# Nanobody substitutions at the surface of a MoaD/ThiS family protein

The target is a MoaD/ThiS family protein from Planctomycetales.

Target sequence: MRLSFAGITIVDSVNDPAMATTFQIPKILRQYCQGQWELRLEGATVRDLLVRLNQEHPGLYRCLCDETGAVRRHINLFVNDDFLFNRQGLDTRIEAGDVVSVFQAVSGG

Starting nanobody, numbered sequentially along the chain: QVQLVESGGGSVQPGGSLRLSCVVSGYTDNVYYKGWFRQVPGKGLEWVSGISVRSGRTYYADSVKGRFTISQDNAKNTVYLQMNSLKPEDTAMYYCAAFSLDYYTQTYKTYWGKGTQVTVSS

Structure prediction before any mutation:
């Protein structure tokens, strides 16, 4: 019986930038992700991206979603330039090169 | 400021049709999306339909898909909702909404009309 080191520790999971989706952050929320304007996240649906966001930036996730996983009322998402409603839009499929943009309501809106 | 004025509501029997209109005026350069929402007394606000201003792409809630058609006439700054095969469940106050976006800050503001009543009853 032989133990192999090649499959265990040296090669991290391949993170192909062409498979990642750009996730754009509203100005006031960038404090929860070290001031970054965009994140690179992988996922097949908007829901998958939000799961990954919760793993990597839980403080930002809490600003966007409630404890049930629903997107908060004052938050809207766009995939490219198309408006995305959170009740049925979270299962929207994401393709390489897509941009998911988060928009936040201003006070009074 | 953006102002919205709805019209076209009324009473119809089940299976009937109505066409709602919403005239949008004021500073509309940053209005990205327009849509229709409705509210039944004792229930929350429900999204019905929307249209992206520049692409013209349309969106519908499952409960109205195939029965309602949203359209726009940009020359008249008007958005329409053609409602066919109306059901008693469609009875609600219908509101037009316009979303103004600021891409630099990634914030938005929603402007609402005063609403127009739709009643579907036999």
């Amino acid at each position: 019986m032989r133990l192999s080191f090649a499959g265990i520790t040296i090669v991290d999971s391949v993170n192909d930038p062409a498979m990642a989706t750009t996730f754009q952050i509203p100005k006031i929320l960038r404090q929860y992700c070290q001031g970054q304007w965009e994140l690179r996240l992988e996922g097949a649906t908007v829901r998958d991206l939000l799961v990954r966001l919760n793993q990597e930036h839980p403080g930002l996730y809490r600003c966007l979603c409630d404890e049930t996983g629903a997107v908060r009322r004052h938050i809207n998402l766009f995939v490219n330039d198309d408006f995305l409603f959170n009740r049925q839009g979270l299962d929207t499929r994401i393709e390489a090169g897509d941009v998911v943009s988060v928009f936040q309501a201003v006070s009074g809106g | 400021q953006v102002q919205l004025v709805e019209s076209g509501g009324g009473s119809v029997q089940p299976g009937g049709s109505l066409r709602l209109s919403c005239v949008v005026s004021g500073y509309t350069d940053n209005v990205y999306y327009k849509g229709w929402f409705r509210q039944v007394p004792g229930k929350g606000l429900e999204w019905v339909s929307g249209i992206s201003v520049r692409s013209g792409r349309t969106y519908y809630a499952d409960s109205v898909k195939g029965r309602f058609t949203i359209s726009q006439d940009n020359a008249k700054n008007t958005v329409y909702l053609q409602m066919n095969s109306l059901k008693p469940e469609d009875t609600a106050m219908y509101y037009c909404a316009a979303f103004s976006l600021d891409y630099y800050t990634q914030t938005y503001k929603t402007y609402w009309g005063k609403g127009t009543q739709v009643t579907v009853s036999s």

All structures and binding effects described here are predicted by computation, and none is measured.

## Contacts spread across the three CDRs

The first mutant carries Y33N in CDR1, where the tyrosine rests on target F83 and F85. The prediction places it level with the starting design, which is retained. The asparagine still meets target F83 but no longer reaches F85, so that contact seems dispensable here.

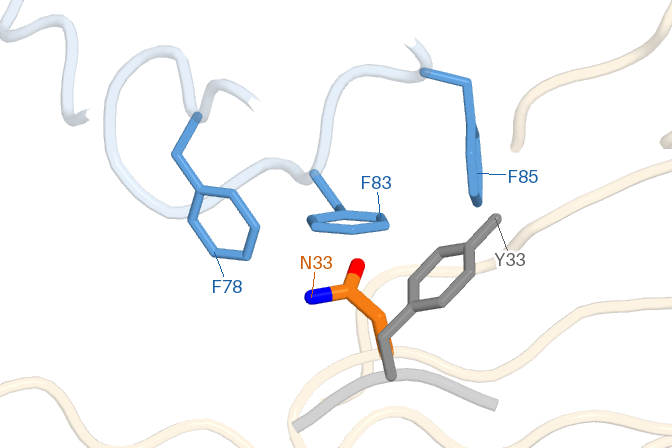
Binder Y33N near target F78, F83 and F85, with the old side chain gray, the new one orange and the target's residues blue. The close-ups each come from a single predicted structure, whose polar contacts are dashed; some don't hold up in repeat predictions, and the text doesn't count them.

The next mutant combines Y59N and T105G. In CDR2, Y59 lies against target D82 and hydrogen-bonds to it, while in CDR3, T105 forms a backbone hydrogen bond with target K27. The pair is far inferior by the score and is discarded. No reliable binding pose emerges, and this mutant alone cannot show which substitution is responsible.

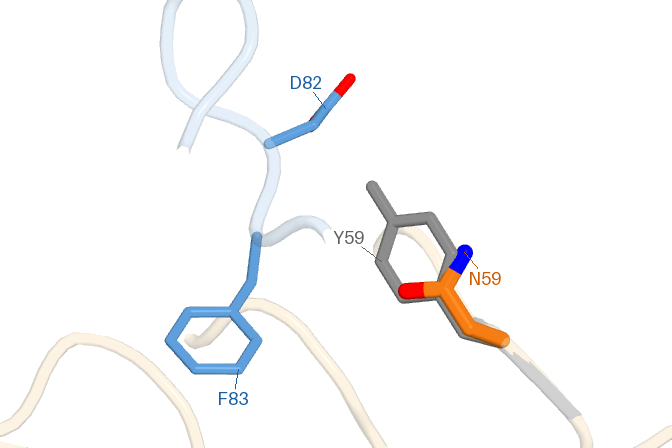
Y59N near target D82 and F83, with the mutant laid onto the earlier design's pose.

Y103F removes the hydroxyl from a CDR3 tyrosine that leans on the target's own F103. The mutant comes out ahead in the prediction and becomes the best design so far. The new ring touches both target F78 and F103, and binder L101 gains contact with target F83. A wholly nonpolar ring probably settles more easily among these phenylalanines.

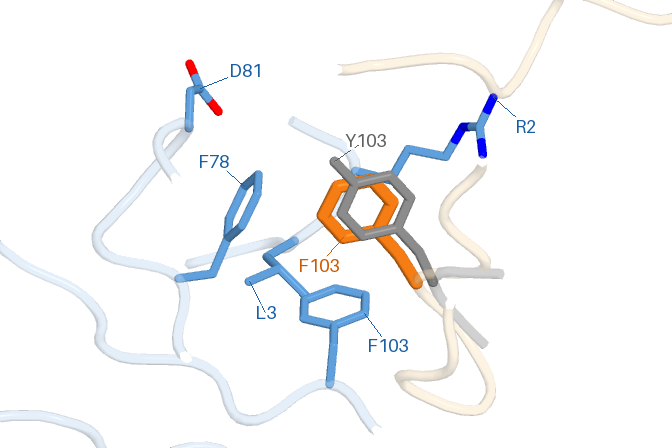
Binder Y103F with target F78, D81 and F103 among the residues around it.

S55L enlarges a CDR2 serine that only grazes target D82. It is predicted to destabilize the complex relative to the Y103F design and is dropped. The leucine makes no closer approach to D82, while binder F103 loses target F78. That indirect loss may explain the result.

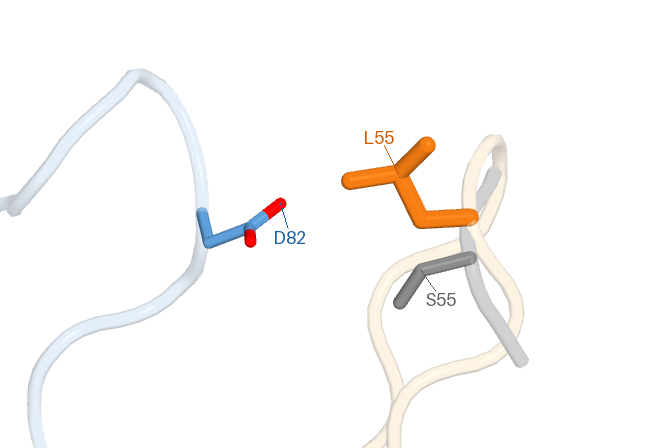
Binder S55L beside target D82.

## CDR3 side chains on the target's aromatic surface

F99R replaces a binder phenylalanine that sits against target F83 and F85. This mutant falls far behind in the prediction and is not kept. It has no dependable pose, plausibly because a flexible, charged side chain is costly to bury between nonpolar rings.

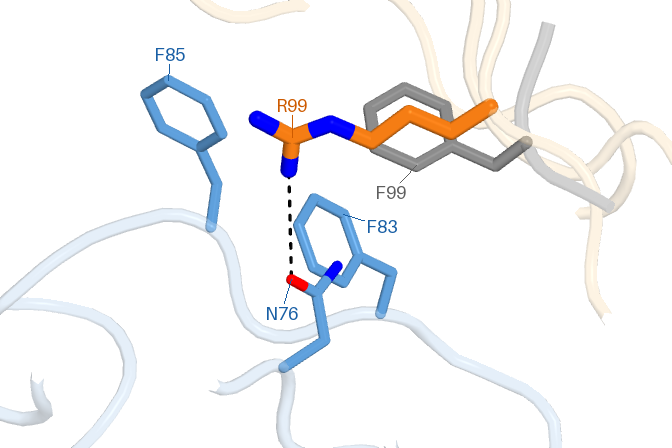
Binder F99R near target N76, F83 and F85.

Y108K alters a binder tyrosine that hydrogen-bonds to target N76 and lies against N76, F103, Q104 and A105. Its backbone also pairs with target Q104 and V106. The substitution is predicted to destabilize the complex greatly, so the tyrosine stays. The complex cannot be modelled with confidence, which suggests that a slender, charged lysine is a poor stand-in for the broad ring.

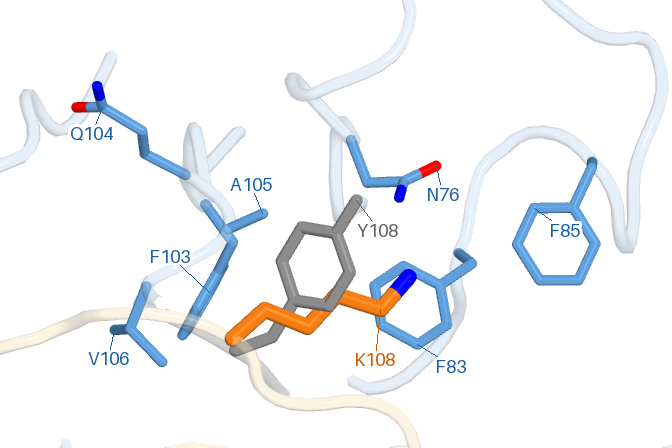
Y108K laid onto the earlier design's pose, with target N76, F83, F103, Q104 and A105 among its neighbors.

## CDR2 and the acidic loop

Y59N now appears alone, removing the ring that lies against target D82 and hydrogen-bonds to it. The mutant is superior by the score, and Y59N joins Y103F in the best design so far. Asparagine keeps the hydrogen bond without the packing, so a compact polar group seems sufficient beside this carboxylate. The earlier double mutant therefore probably suffered from T105G, alone or in combination, perhaps because glycine loosens CDR3.

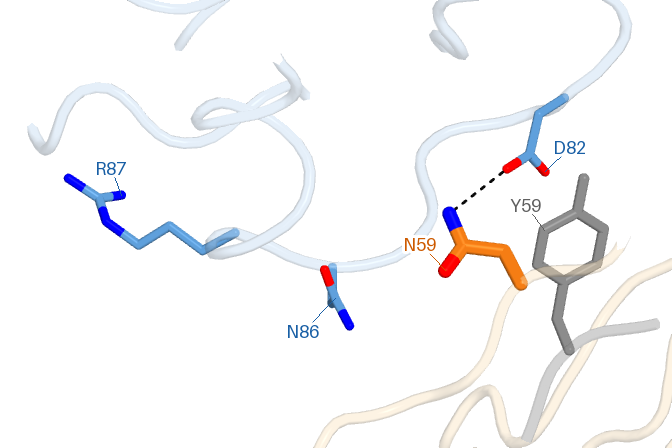
Binder Y59N near target D82, N86 and R87.

S52F puts a large ring in place of a binder serine that sits against target D81. It comes out far behind in the prediction and is rejected. The phenylalanine meets target D82 instead, and binder R57 gains a salt bridge to D81. However, binder Y33, F103 and Y108 lose target D82, F78 and F83, respectively. The extra bulk appears to disturb packing well beyond its own site.

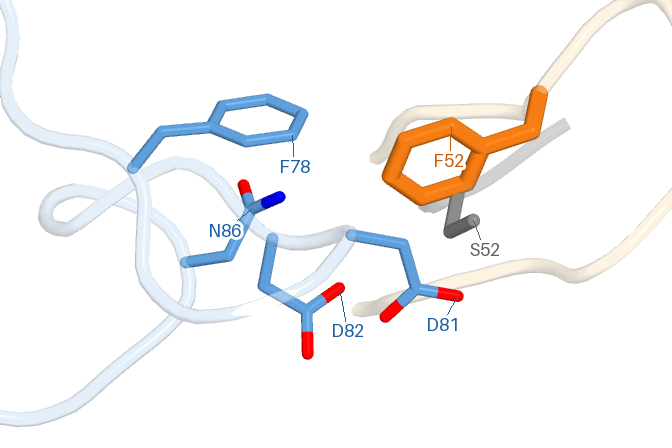
Binder S52F near target F78, D81, D82 and N86.

R54L changes a CDR2 arginine that has no stable contact with the target. The score is essentially unchanged, and the arginine is retained. Leucine likewise finds no partner. Binder S55 gains a hydrogen bond and R57 a salt bridge, both to target D81, with no evident benefit.

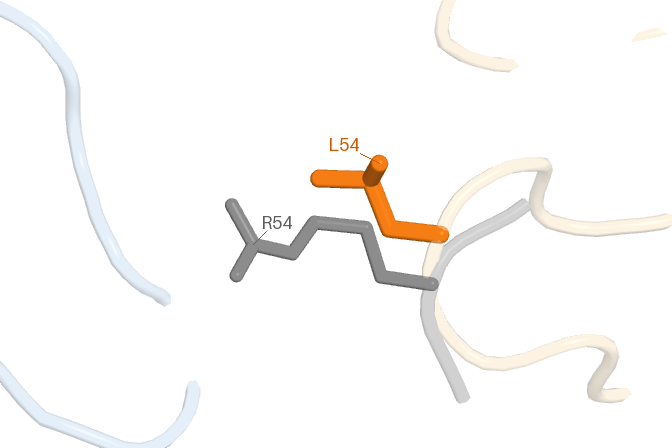
Binder R54L, with no target residue close enough to be drawn.

S55L returns in the design containing N59, where the serine brushes target D81. This time the prediction is about even, and the substitution is not adopted. Leucine rests on D81, binder R54 forms a salt bridge with the same aspartate, and framework D62 hydrogen-bonds to target Q88. The effect of leucine seems to depend on its surroundings, although it helps in neither background.

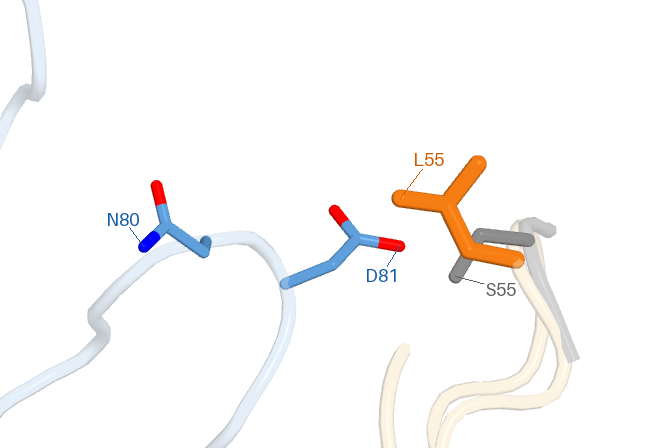
Binder S55L beside target N80 and D81.

## The two flanks of the interface

One mutant pairs Y33E with the reversion N59Y. Binder Y33 now touches target D82, F83 and F85, while N59 hydrogen-bonds to D82. The pair is inferior by the score and is set aside. The glutamate hydrogen-bonds to the backbone of target F83, but gives up F85 and brings a negative charge close to D82. The restored tyrosine regains its packing on D82. Elsewhere, binder Q106 loses its packing on target Q24, and Y108 its hydrogen bond to N76. Charge repulsion is a plausible cause, but the reversion also undoes an earlier gain.

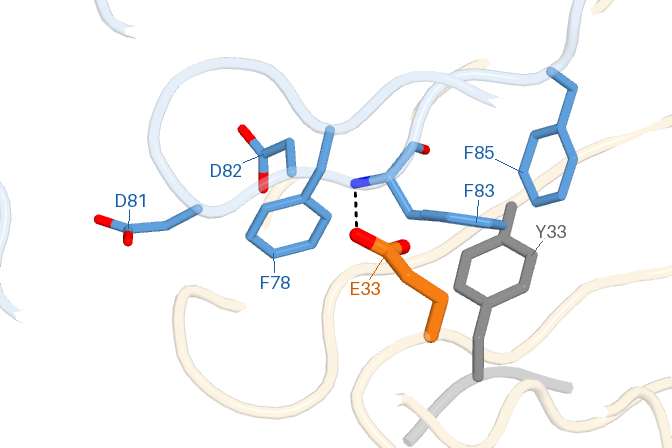
Binder Y33E near target F78, D81, D82, F83 and F85.

Q106F replaces a CDR3 glutamine that hydrogen-bonds to the backbone of target Q24 and V102 and touches Q24, P26 and F103. Predicted stability hardly moves, so the glutamine remains. The ring gives up those side-chain hydrogen bonds, adds contact with target I25 and S101, and preserves the backbone pairing with Q104. Wider packing apparently offsets the lost polar bonds.

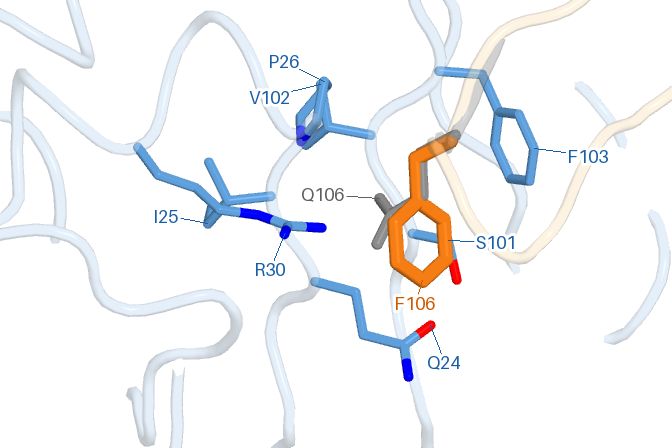
Binder Q106F near target Q24, I25, P26, S101, V102 and F103.

R57L exchanges a CDR2 arginine that makes only glancing contact with target N80 and D82. The mutant ties with the best design so far in the prediction and is not carried forward. Leucine settles against D82, suggesting that the positive charge contributes little here.

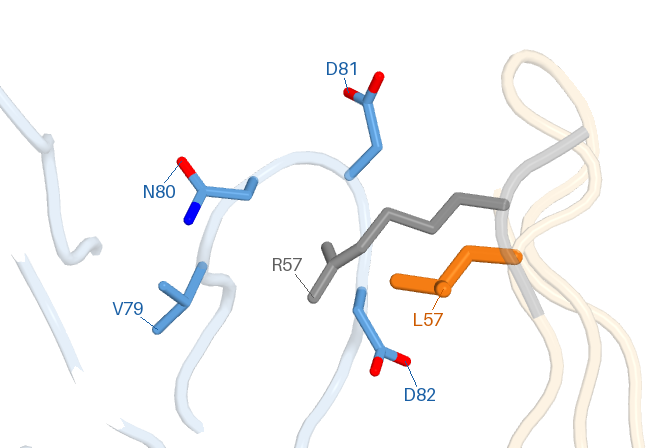
Binder R57L near target N80, D81 and D82.

S55R introduces a positive charge where the binder's serine just reaches target D81. It is neither superior nor inferior by the score, and serine is kept. The arginine lies against D81 and forms a salt bridge with it. At the edge of an interface, competition from water may cancel much of what such a pair offers.

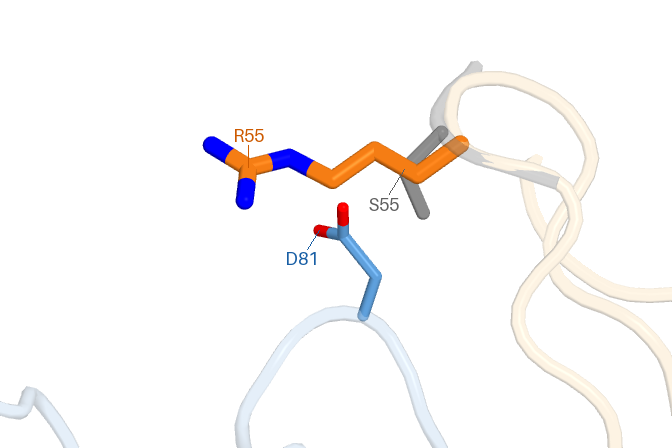
Binder S55R beside target D81.

## Positions 33 and 108 around target F83

Y33I and Y108F are made together. Binder Y33 touches target D82, F83 and F85, while Y108 hydrogen-bonds to N76 and lies against N76, F83, F103, Q104 and A105. The pair is predicted to stabilize the complex and becomes the best design so far. Isoleucine keeps the tyrosine's partners and adds target F78. Phenylalanine loses the hydrogen bond but adds target H74 and preserves the backbone pairing, while binder Q106 loses contact with target F103. Better nonpolar packing is the likely reason, though neither substitution can be credited separately.

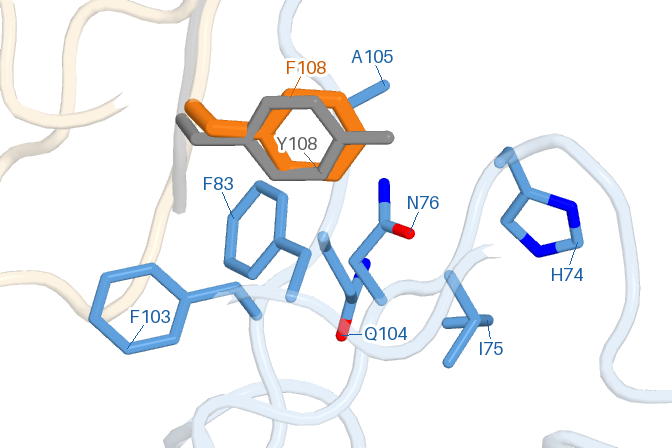
Binder Y108F near target H74, N76, F83, F103, Q104 and A105.

F108L shrinks the binder ring that spans target H74, N76, F83, F103, Q104 and A105. The mutant is far inferior by the score and is discarded. Leucine keeps the backbone hydrogen bonds but packs only against target N76 and F78. Binder Q106 regains target F103, yet I33 loses D82 and F85, and S52 loses its hydrogen bond to the backbone of D81. Taken with the lysine result, this suggests that position 108 needs an aromatic ring's breadth as well as nonpolar character.

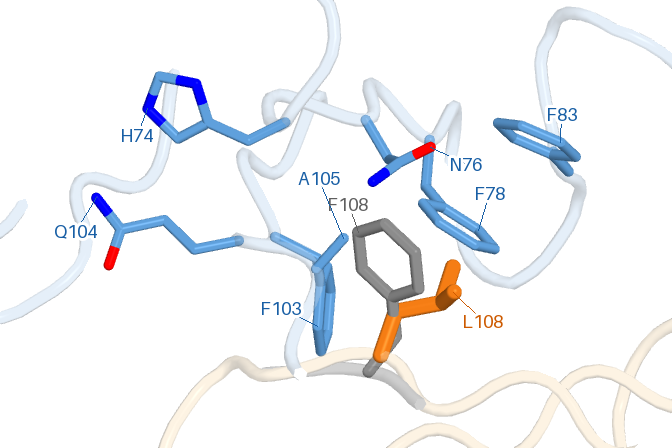
Binder F108L near target H74, N76, F78, F83 and F103.

## What the target wants from a binder

The best design overall carries Y33I, Y59N, Y103F and Y108F. It comes out far ahead of the starting nanobody in the prediction, with a confidently modelled interface.

Final sequence: QVQLVESGGGSVQPGGSLRLSCVVSGYTDNVYIKGWFRQVPGKGLEWVSGISVRSGRTNYADSVKGRFTISQDNAKNTVYLQMNSLKPEDTAMYYCAAFSLDFYTQTFKTYWGKGTQVTVSS

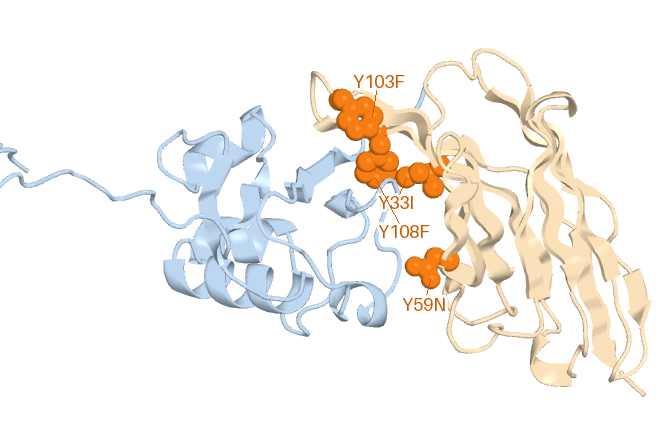
The whole final complex, with the target pale blue, the binder pale orange and the side chains that differ from the start as orange spheres.

The predictions favor a nonpolar surface over target F78, F83, F85 and F103. Binder I33, F99, L101, F103 and F108 supply it, with framework F37 and W47 also covering target F85. Phenylalanine suits positions 99, 103 and 108, whereas position 33 does not need a ring. Backbone hydrogen bonds from binder 106 and 108 to target Q104 and V106 hold CDR3 along the target's strand, and position 106 accepts either glutamine or phenylalanine.

Beside target D81 and D82, the predictions favor a small serine at binder position 52 and asparagine over tyrosine at 59, although N59 has no steady contact in the final model. Extra salt bridges and leucines around positions 54, 55 and 57 bring no predicted gain. The choices to avoid are positive charge at 99 or 108, leucine at 108 and a bulky ring at 52. Glycine at 105 and glutamate at 33 are also suspect, though each appears only in a double mutant.